Design review of a minibinder against Clostridium transcription elongation factor GreAB

Target sequence: MIGCHNIKFKKYDDKNLSIGIIGEISKVRKDNITFNKIGFEDLEEENILKKYDAVFITKDNLSEASRGKYAHIYKECRVPFFFIENTKGHVPFIYDDISYEDADQAGNPPSYATGIYINDNKLLSIEYGLYNDIENEKNIEDVYSRIFKTILENKV

Starting binder: MTVHRDTPAPGVDPAEYDALTTPRDRFALIMRGLARVPRPPDTSRQILLEILDDGDITVYPLN

In silico complex, binder last:
């Protein structure tokens, strides 16, 4: 059996999470989630990263995020990282020799978001697909809810 | 049951996977294979991978 699963929609309604975000806080209006704008310079500072339960990097910042100088940060994974509206999987962030632009689309249709996190001392990459592969506000909210559940479960 | 335990992922030929030598090429093969697998209606697809020290990947079980 393999690590591909088809998940039923469930809205996040659990503990408070604090998220550092590089980019725009999109239309997610979630109780119990606090977004805090940060920059790429903050990724290089452990004390800043550890303030957050996770870091999000959004669509318009994925090209910068894919520069090789950041790969060690994602691989060290001091907090979980989530790449939002990312169509390239983990490839341009984990491998320091390929840019976001040059990486191939991951799947057809591609996932909406990619997470990188540590569980049981293993570095994991997770691809979040949209409900029925349809992009709309409700299905995007479903992706965020699943991301928040991953963050919560990984804290404990 | 058509998916074998030593199959890297659904829709992926193990021999084709083993012939690839770079992790990113293997990832591309996995993602293409999954696109060929029928999915249940009314679901969201979620794919979990382990990234190994050498950058290689393996599909990780998710419950």
């Amino acid at each position: 059996m393999i690590g591909c699963h088809n998940i039923k929609f469930k809205k996040y309604d659990d503990k408070n999470l604090s998220i550092g975000i590089i980019g725009e806080i999109s239309k997610v209006r979630k109780d119990n989630i606090t977004f805090n704008k940060i920059g790429f310079e903050d990724l290089e500072e452990e004390n800043i990263l550890k303030k957050y339960d996770a870091v999000f990097i959004t669509k318009d910042n994925l090209s910068e995020a894919s520069r090789g100088k950041y790969a060690h940060i994602y691989k060290e994974c001091r907090v979980p990282f989530f790449f939002i509206e990312n169509t390239k999987g983990h490839v341009p962030f984990i491998y320091d020799d390929i840019s976001y632009e040059d990486a191939d689309q991951a799947g057809n249709p591609p996932s909406y978001a990619t997470g990188i996190y540590i569980n049981d001392n293993k570095l994991l990459s997770i691809e979040y697909g949209l409900y029925n592969d349809i992009e709309n506000e409700k299905n995007i909210e479903d992706v965020y809810s699943r991301i928040f559940k991953t963050i919560l479960e990984n804290k404990v | 049951m058509t998916v074998h335990r030593d199959t890297p992922a659904p829709g992926v030929d193990p021999a084709e996977y083993d012939a690839l030598t770079t992790p990113r090429d293997r990832f591309a093969l996995i993602m293409r294979g999954l696109a060929r697998v029928p999915r249940p209606p009314d679901t969201s697809r979620q794919i979990l991978l382990e990234i190994l020290d050498d950058g290689d990947i393996t599909v990780y079980p998710l419950n």

All structures and binding effects described here were predicted by a model, and experiments might show something different.

The first mutant, S44V, was expected to hurt binding severely compared with the starting design. Binder S44, in a loop, had hydrogen-bonded to target D142 and the backbone of target Y131, and with valine the binder could not be placed reliably. Losing the hydroxyl or adding bulk may have been responsible.

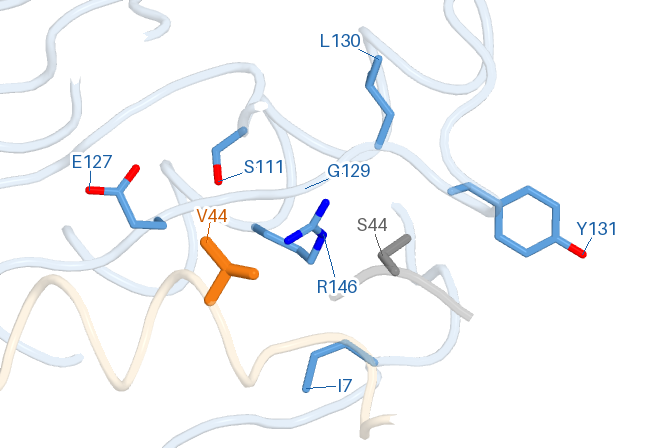
S44V overlaid on the earlier pose near target L130 and Y131, with the old side chain gray, the new one orange and target residues blue. Throughout, dashed lines are the polar contacts of just the one model drawn; the text follows the consensus of the predictions, so the two can differ.

L62F, in the binder's second strand, was expected to make little difference and was not kept. Leucine had rested against target H5, whereas phenylalanine found no lasting partner, suggesting that this contact was dispensable.

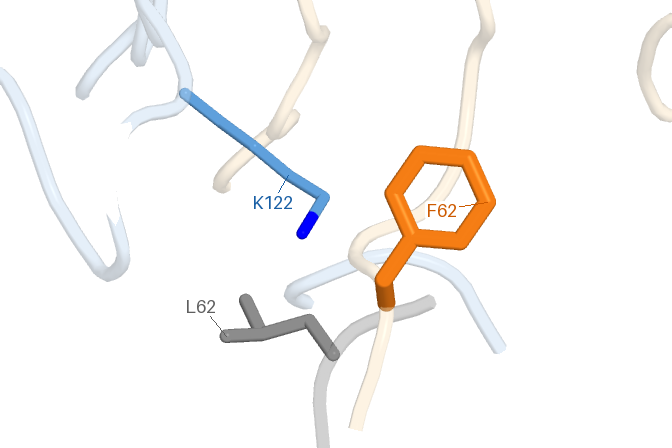
L62F near target K122, with the old binder overlaid on the new pose.

The loop mutation R39K also left predicted binding about level, so the start remained the working design. Lysine kept the salt bridge to target D133 but gave up the packing against target N132, while binder R45 gained a hydrogen bond to target N6. Either positive side chain seemed adequate.

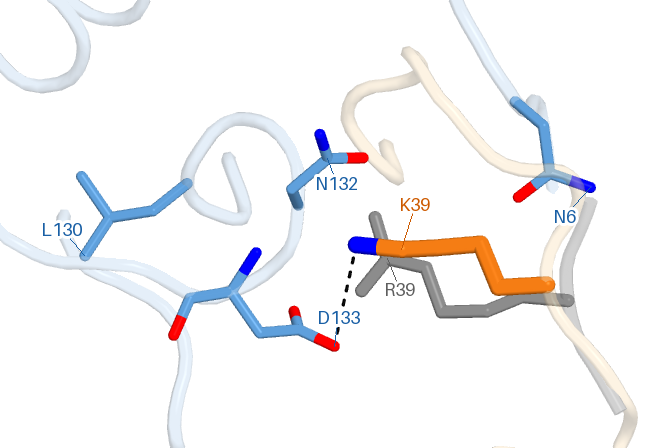
R39K beside target N132 and D133.

Q46D+P61L was expected to help and became the working design. In the binder's first strand, Q46 had touched target I7, I126 and Y128 and hydrogen-bonded to target R146. Aspartate kept the Y128 contact, formed a salt bridge with R146 and hydrogen-bonded to the backbone of target G129. Binder L49 gained packing against target S125, and binder S44 lost its bond to target D142. A shorter polar side chain may have suited position 46, although P61L, with no steady target contact before or after, could have contributed indirectly.

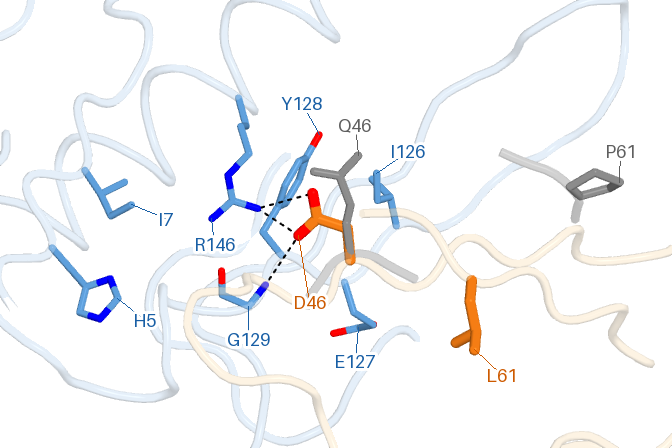
Q46D+P61L, with target Y128, G129 and R146 among the residues shown.

M31S+E50A was expected to hurt and was set aside. Binder M31, in the second helix, had lain against target A106 and G107, and binder E50 against target K122 and L124. The smaller replacements only grazed these surfaces, and binder R24, F27 and I51 lost some packing, though binder L52 now reached target K122. Reduced surface coverage was a plausible cause, with neither mutation isolated.

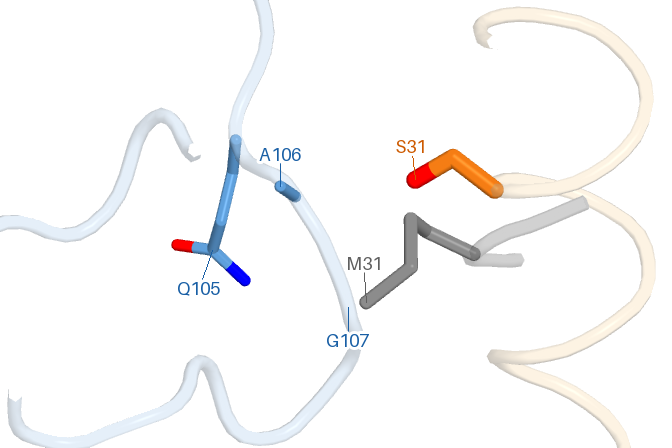
M31S beside target Q105, A106 and G107.

The prediction for R39Y+L49N was that it would hurt, so it was dropped. Tyrosine traded the salt bridge with target D133 for contact with target N132 and a hydrogen bond to the backbone of target L130. Asparagine kept the backbone pairing with target S125 but replaced packing with a hydrogen bond, and binder G55 lost its bond to target Y95. The new polar contacts apparently did not repay these losses.

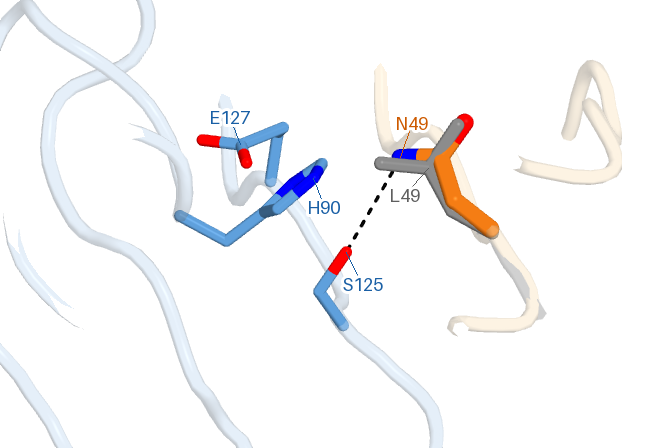
L49N near target H90, S125 and E127.

T22D was expected to help and was carried into the working design. Neither residue at this loop position touched the target steadily, so the contacts did not explain the gain. Aspartate just before a helix can stabilize its first turn, which was one possibility here.

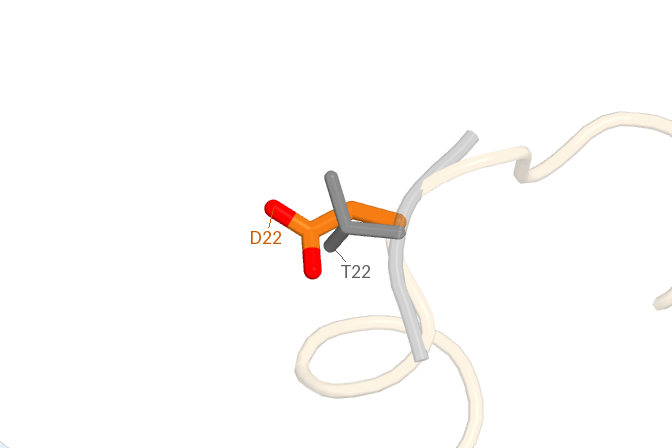
T22D, with no target residue close enough to be drawn.

With D46E+L49E, binding was expected to suffer badly, and the pair was rejected. Binder E46 formed a salt bridge with target K149 in place of the contacts with target Y128, G129 and R146. Binder E49 lost both backbone pairing and packing with target S125. This suggested that the first strand had slipped from its seat, through either the longer side chain at 46 or the new charge at 49, or both.

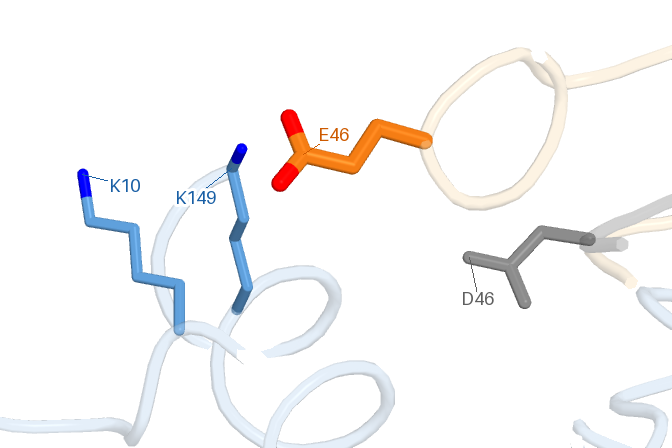
D46E near target K10 and K149, with the old binder overlaid on the new pose.

P23I+S44W was expected to hurt greatly and went no further. Binder P23 had only brushed target Y95, while binder S44 had bonded to the backbone of target Y131. The mutant had no dependable docking arrangement. That echoed S44V and pointed to the loss of the small serine, although P23I could not be excluded.

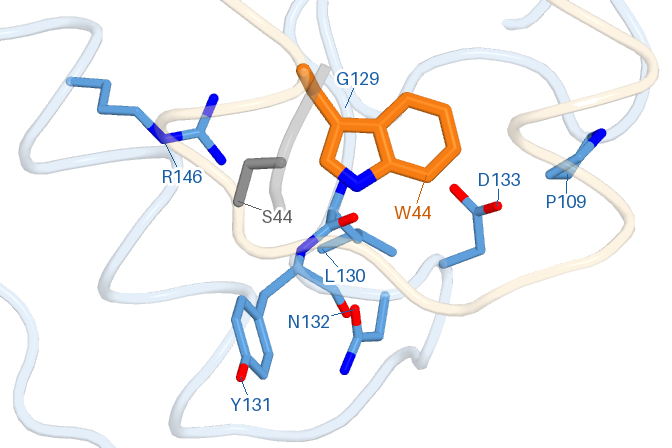
S44W overlaid on the earlier pose near target Y131, N132 and R146.

F27N+L49S was also expected to hurt heavily and was discarded. The ring of binder F27 had covered target G89, H90, V91 and A106, whereas asparagine made only glancing contact with target V91 and I98. Serine preserved the backbone pairing with target S125 but not the packing. The binder shifted, and its R39 lost the salt bridge to target D133. Removing nonpolar bulk from both helix and strand probably loosened the fit.

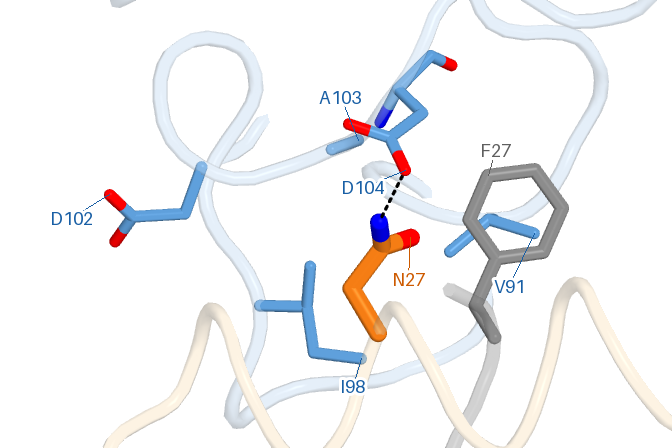
F27N near target V91 and I98, with the old binder overlaid on the new pose.

Changing the loop with D42L+S44D was expected to hurt sharply, leaving the working design unchanged. Leucine still touched target Y131 but lost the hydrogen bonds that binder D42 had made to target Y131 and N132. Binder D44 gave up serine's bond to the Y131 backbone and gained a salt bridge to target R146, but sat close to the negative target D142. Repulsion and lost hydrogen bonds likely outweighed the new bridge.

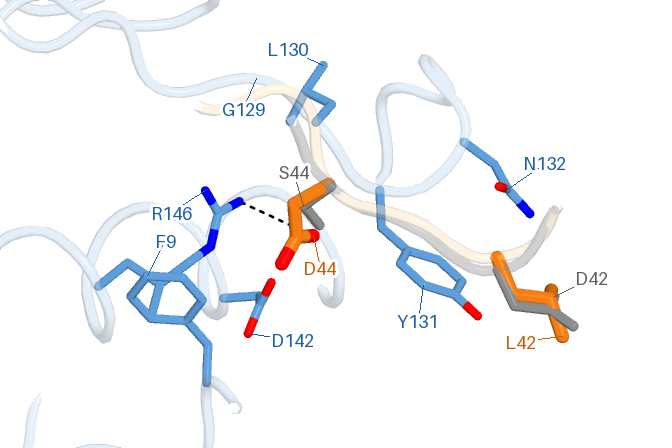
D42L+S44D among target Y131, N132, D142 and R146.

I47R+L48E, in the first strand, was expected to hurt severely and was not adopted. Arginine kept the backbone pairing with target E127 and added a hydrogen bond to target S111. Binder L48 had packed against target L124 and I126, and glutamate lost the latter while bonding to target Y117. Despite gains in the loop, binder R45 lost its backbone pairing with target G129. Placing a charge on a nonpolar patch may have been costly, though the two effects were not separated.

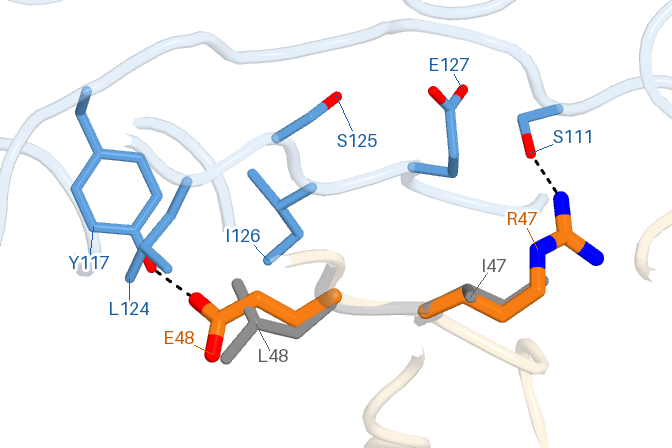
I47R+L48E beside target S111, Y117, L124 and I126.

M31Q+I51L was expected to help, and both mutations entered the working design. Glutamine stayed against target A106, left target G107 and added a hydrogen bond to target E127. Leucine retained packing with target H90 and L123 and the backbone pairing with L123, but no longer touched target I94 or S125. Binder F27 and G55 lost contacts with target G89 and Y95, respectively. The new hydrogen bond or a more comfortable leucine fit might have outweighed these losses.

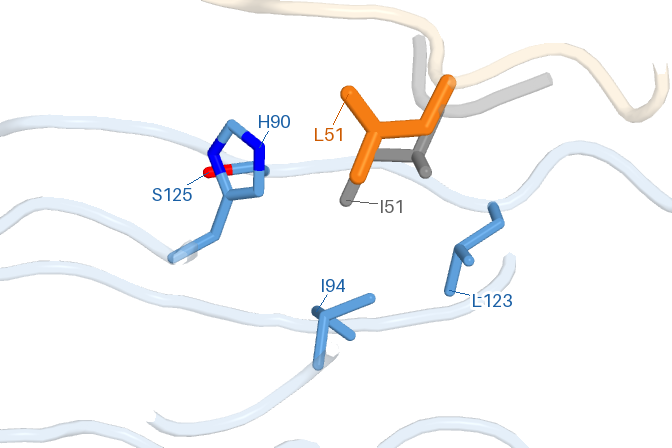
I51L among target H90, I94, L123 and S125.

L52A was expected to bring no appreciable change and was not kept. Neither side chain had a steady target partner, consistent with a peripheral position, although binder Q31 gained a hydrogen bond to the backbone of target G107.

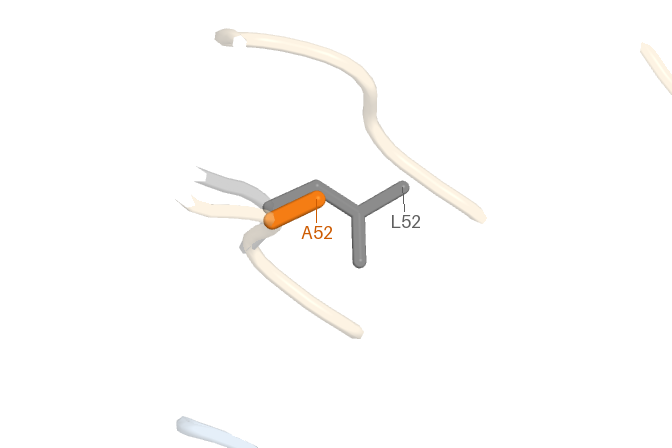
L52A, with no target residue within drawing distance.

The mutant F27N+S44I was expected to hurt greatly, and the working design stood. The binder adopted a different pose, in which its N27 touched target I98 and A103 and hydrogen-bonded to target D104 and the backbone of target D102, replacing the ring's packing against target H90, V91 and A106. Binder I44 lost serine's bond to the backbone of target Y131 and found no lasting partner. Removing an anchor from both helix and loop probably let the binder move, though neither mutation's share was clear.

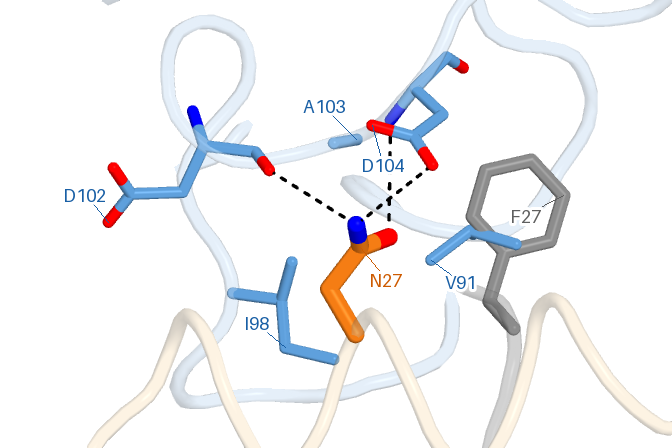
F27N near target I98, D102, A103 and D104, with the old binder overlaid on the new pose.

D42F+L48Q was expected to hurt and was left out. Phenylalanine kept the packing with target Y131 and the backbone bond to target N132 but lacked aspartate's side-chain hydrogen bonds. Glutamine exchanged packing against target L124 and I126 for a hydrogen bond to target Y117. Binder Q31 also switched its bond from target E127 to G107, and binder L49 lost its packing. As in earlier pairs, the result was consistent with a preference for aspartate at 42 and a nonpolar residue at 48.

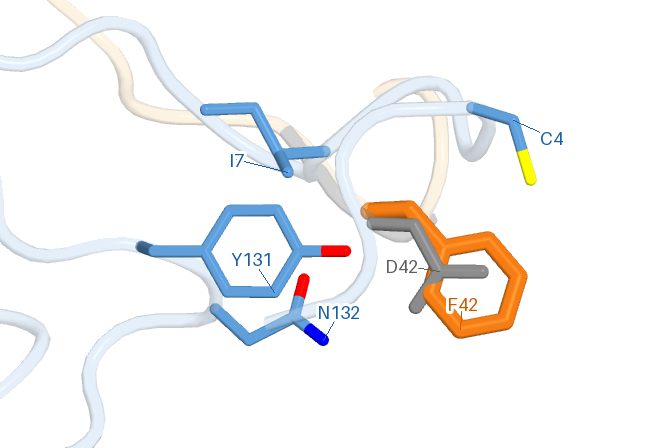
D42F beside target Y131 and N132.

D46N was expected neither to help nor to hurt, so aspartate stayed. Asparagine packed against target I126 and Y128 and hydrogen-bonded to target R146, without the salt bridge or the bond to target G129. Binder S44 switched its hydrogen bond from target Y131 to D142. A negative charge at 46 therefore appeared unnecessary.

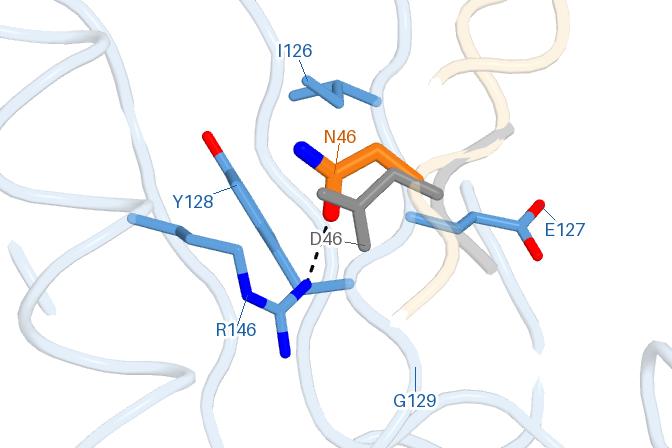
D46N beside target I126, Y128, G129 and R146.

The best design overall carried T22D+M31Q+Q46D+I51L+P61L. Together these mutations were expected to help greatly relative to the start, and the interface was predicted with confidence.

Final binder: MTVHRDTPAPGVDPAEYDALTDPRDRFALIQRGLARVPRPPDTSRDILLELLDDGDITVYLLN

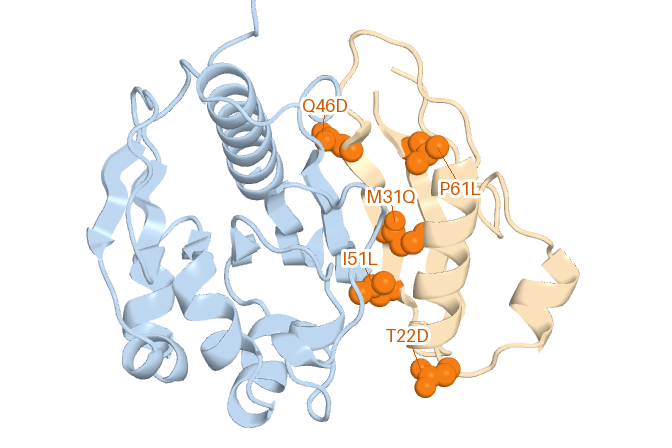
The final complex, with the target pale blue, the binder pale orange and side chains that differ from the start as orange spheres.

The predictions favored a binder strand whose positions 45, 47, 49 and 51 paired through the backbone with target G129, E127, S125 and L123. Along it, they favored a short polar residue, aspartate or asparagine, at 46 facing target R146, and leucines at 48, 49 and 51. In the preceding binder loop, they favored D42 and the small S44 for hydrogen bonding around target Y131, with arginine or lysine at 39 for target D133. On the binder helix, the preferred arrangement had an aromatic residue at 27 against target H90, V91 and A106, a side chain at 31 long enough to reach A106, and aspartate at 22 just ahead of the helix.

The clearest thing to avoid was replacing binder S44, since every mutant that did so was expected to hurt badly. The other warnings came from paired mutations and were less certain for any one position: charged or polar replacements at binder 47 to 49, glutamate at 46, nonpolar residues at 42, loss of the positive charge at 39, and smaller side chains at 27, 31 or 50.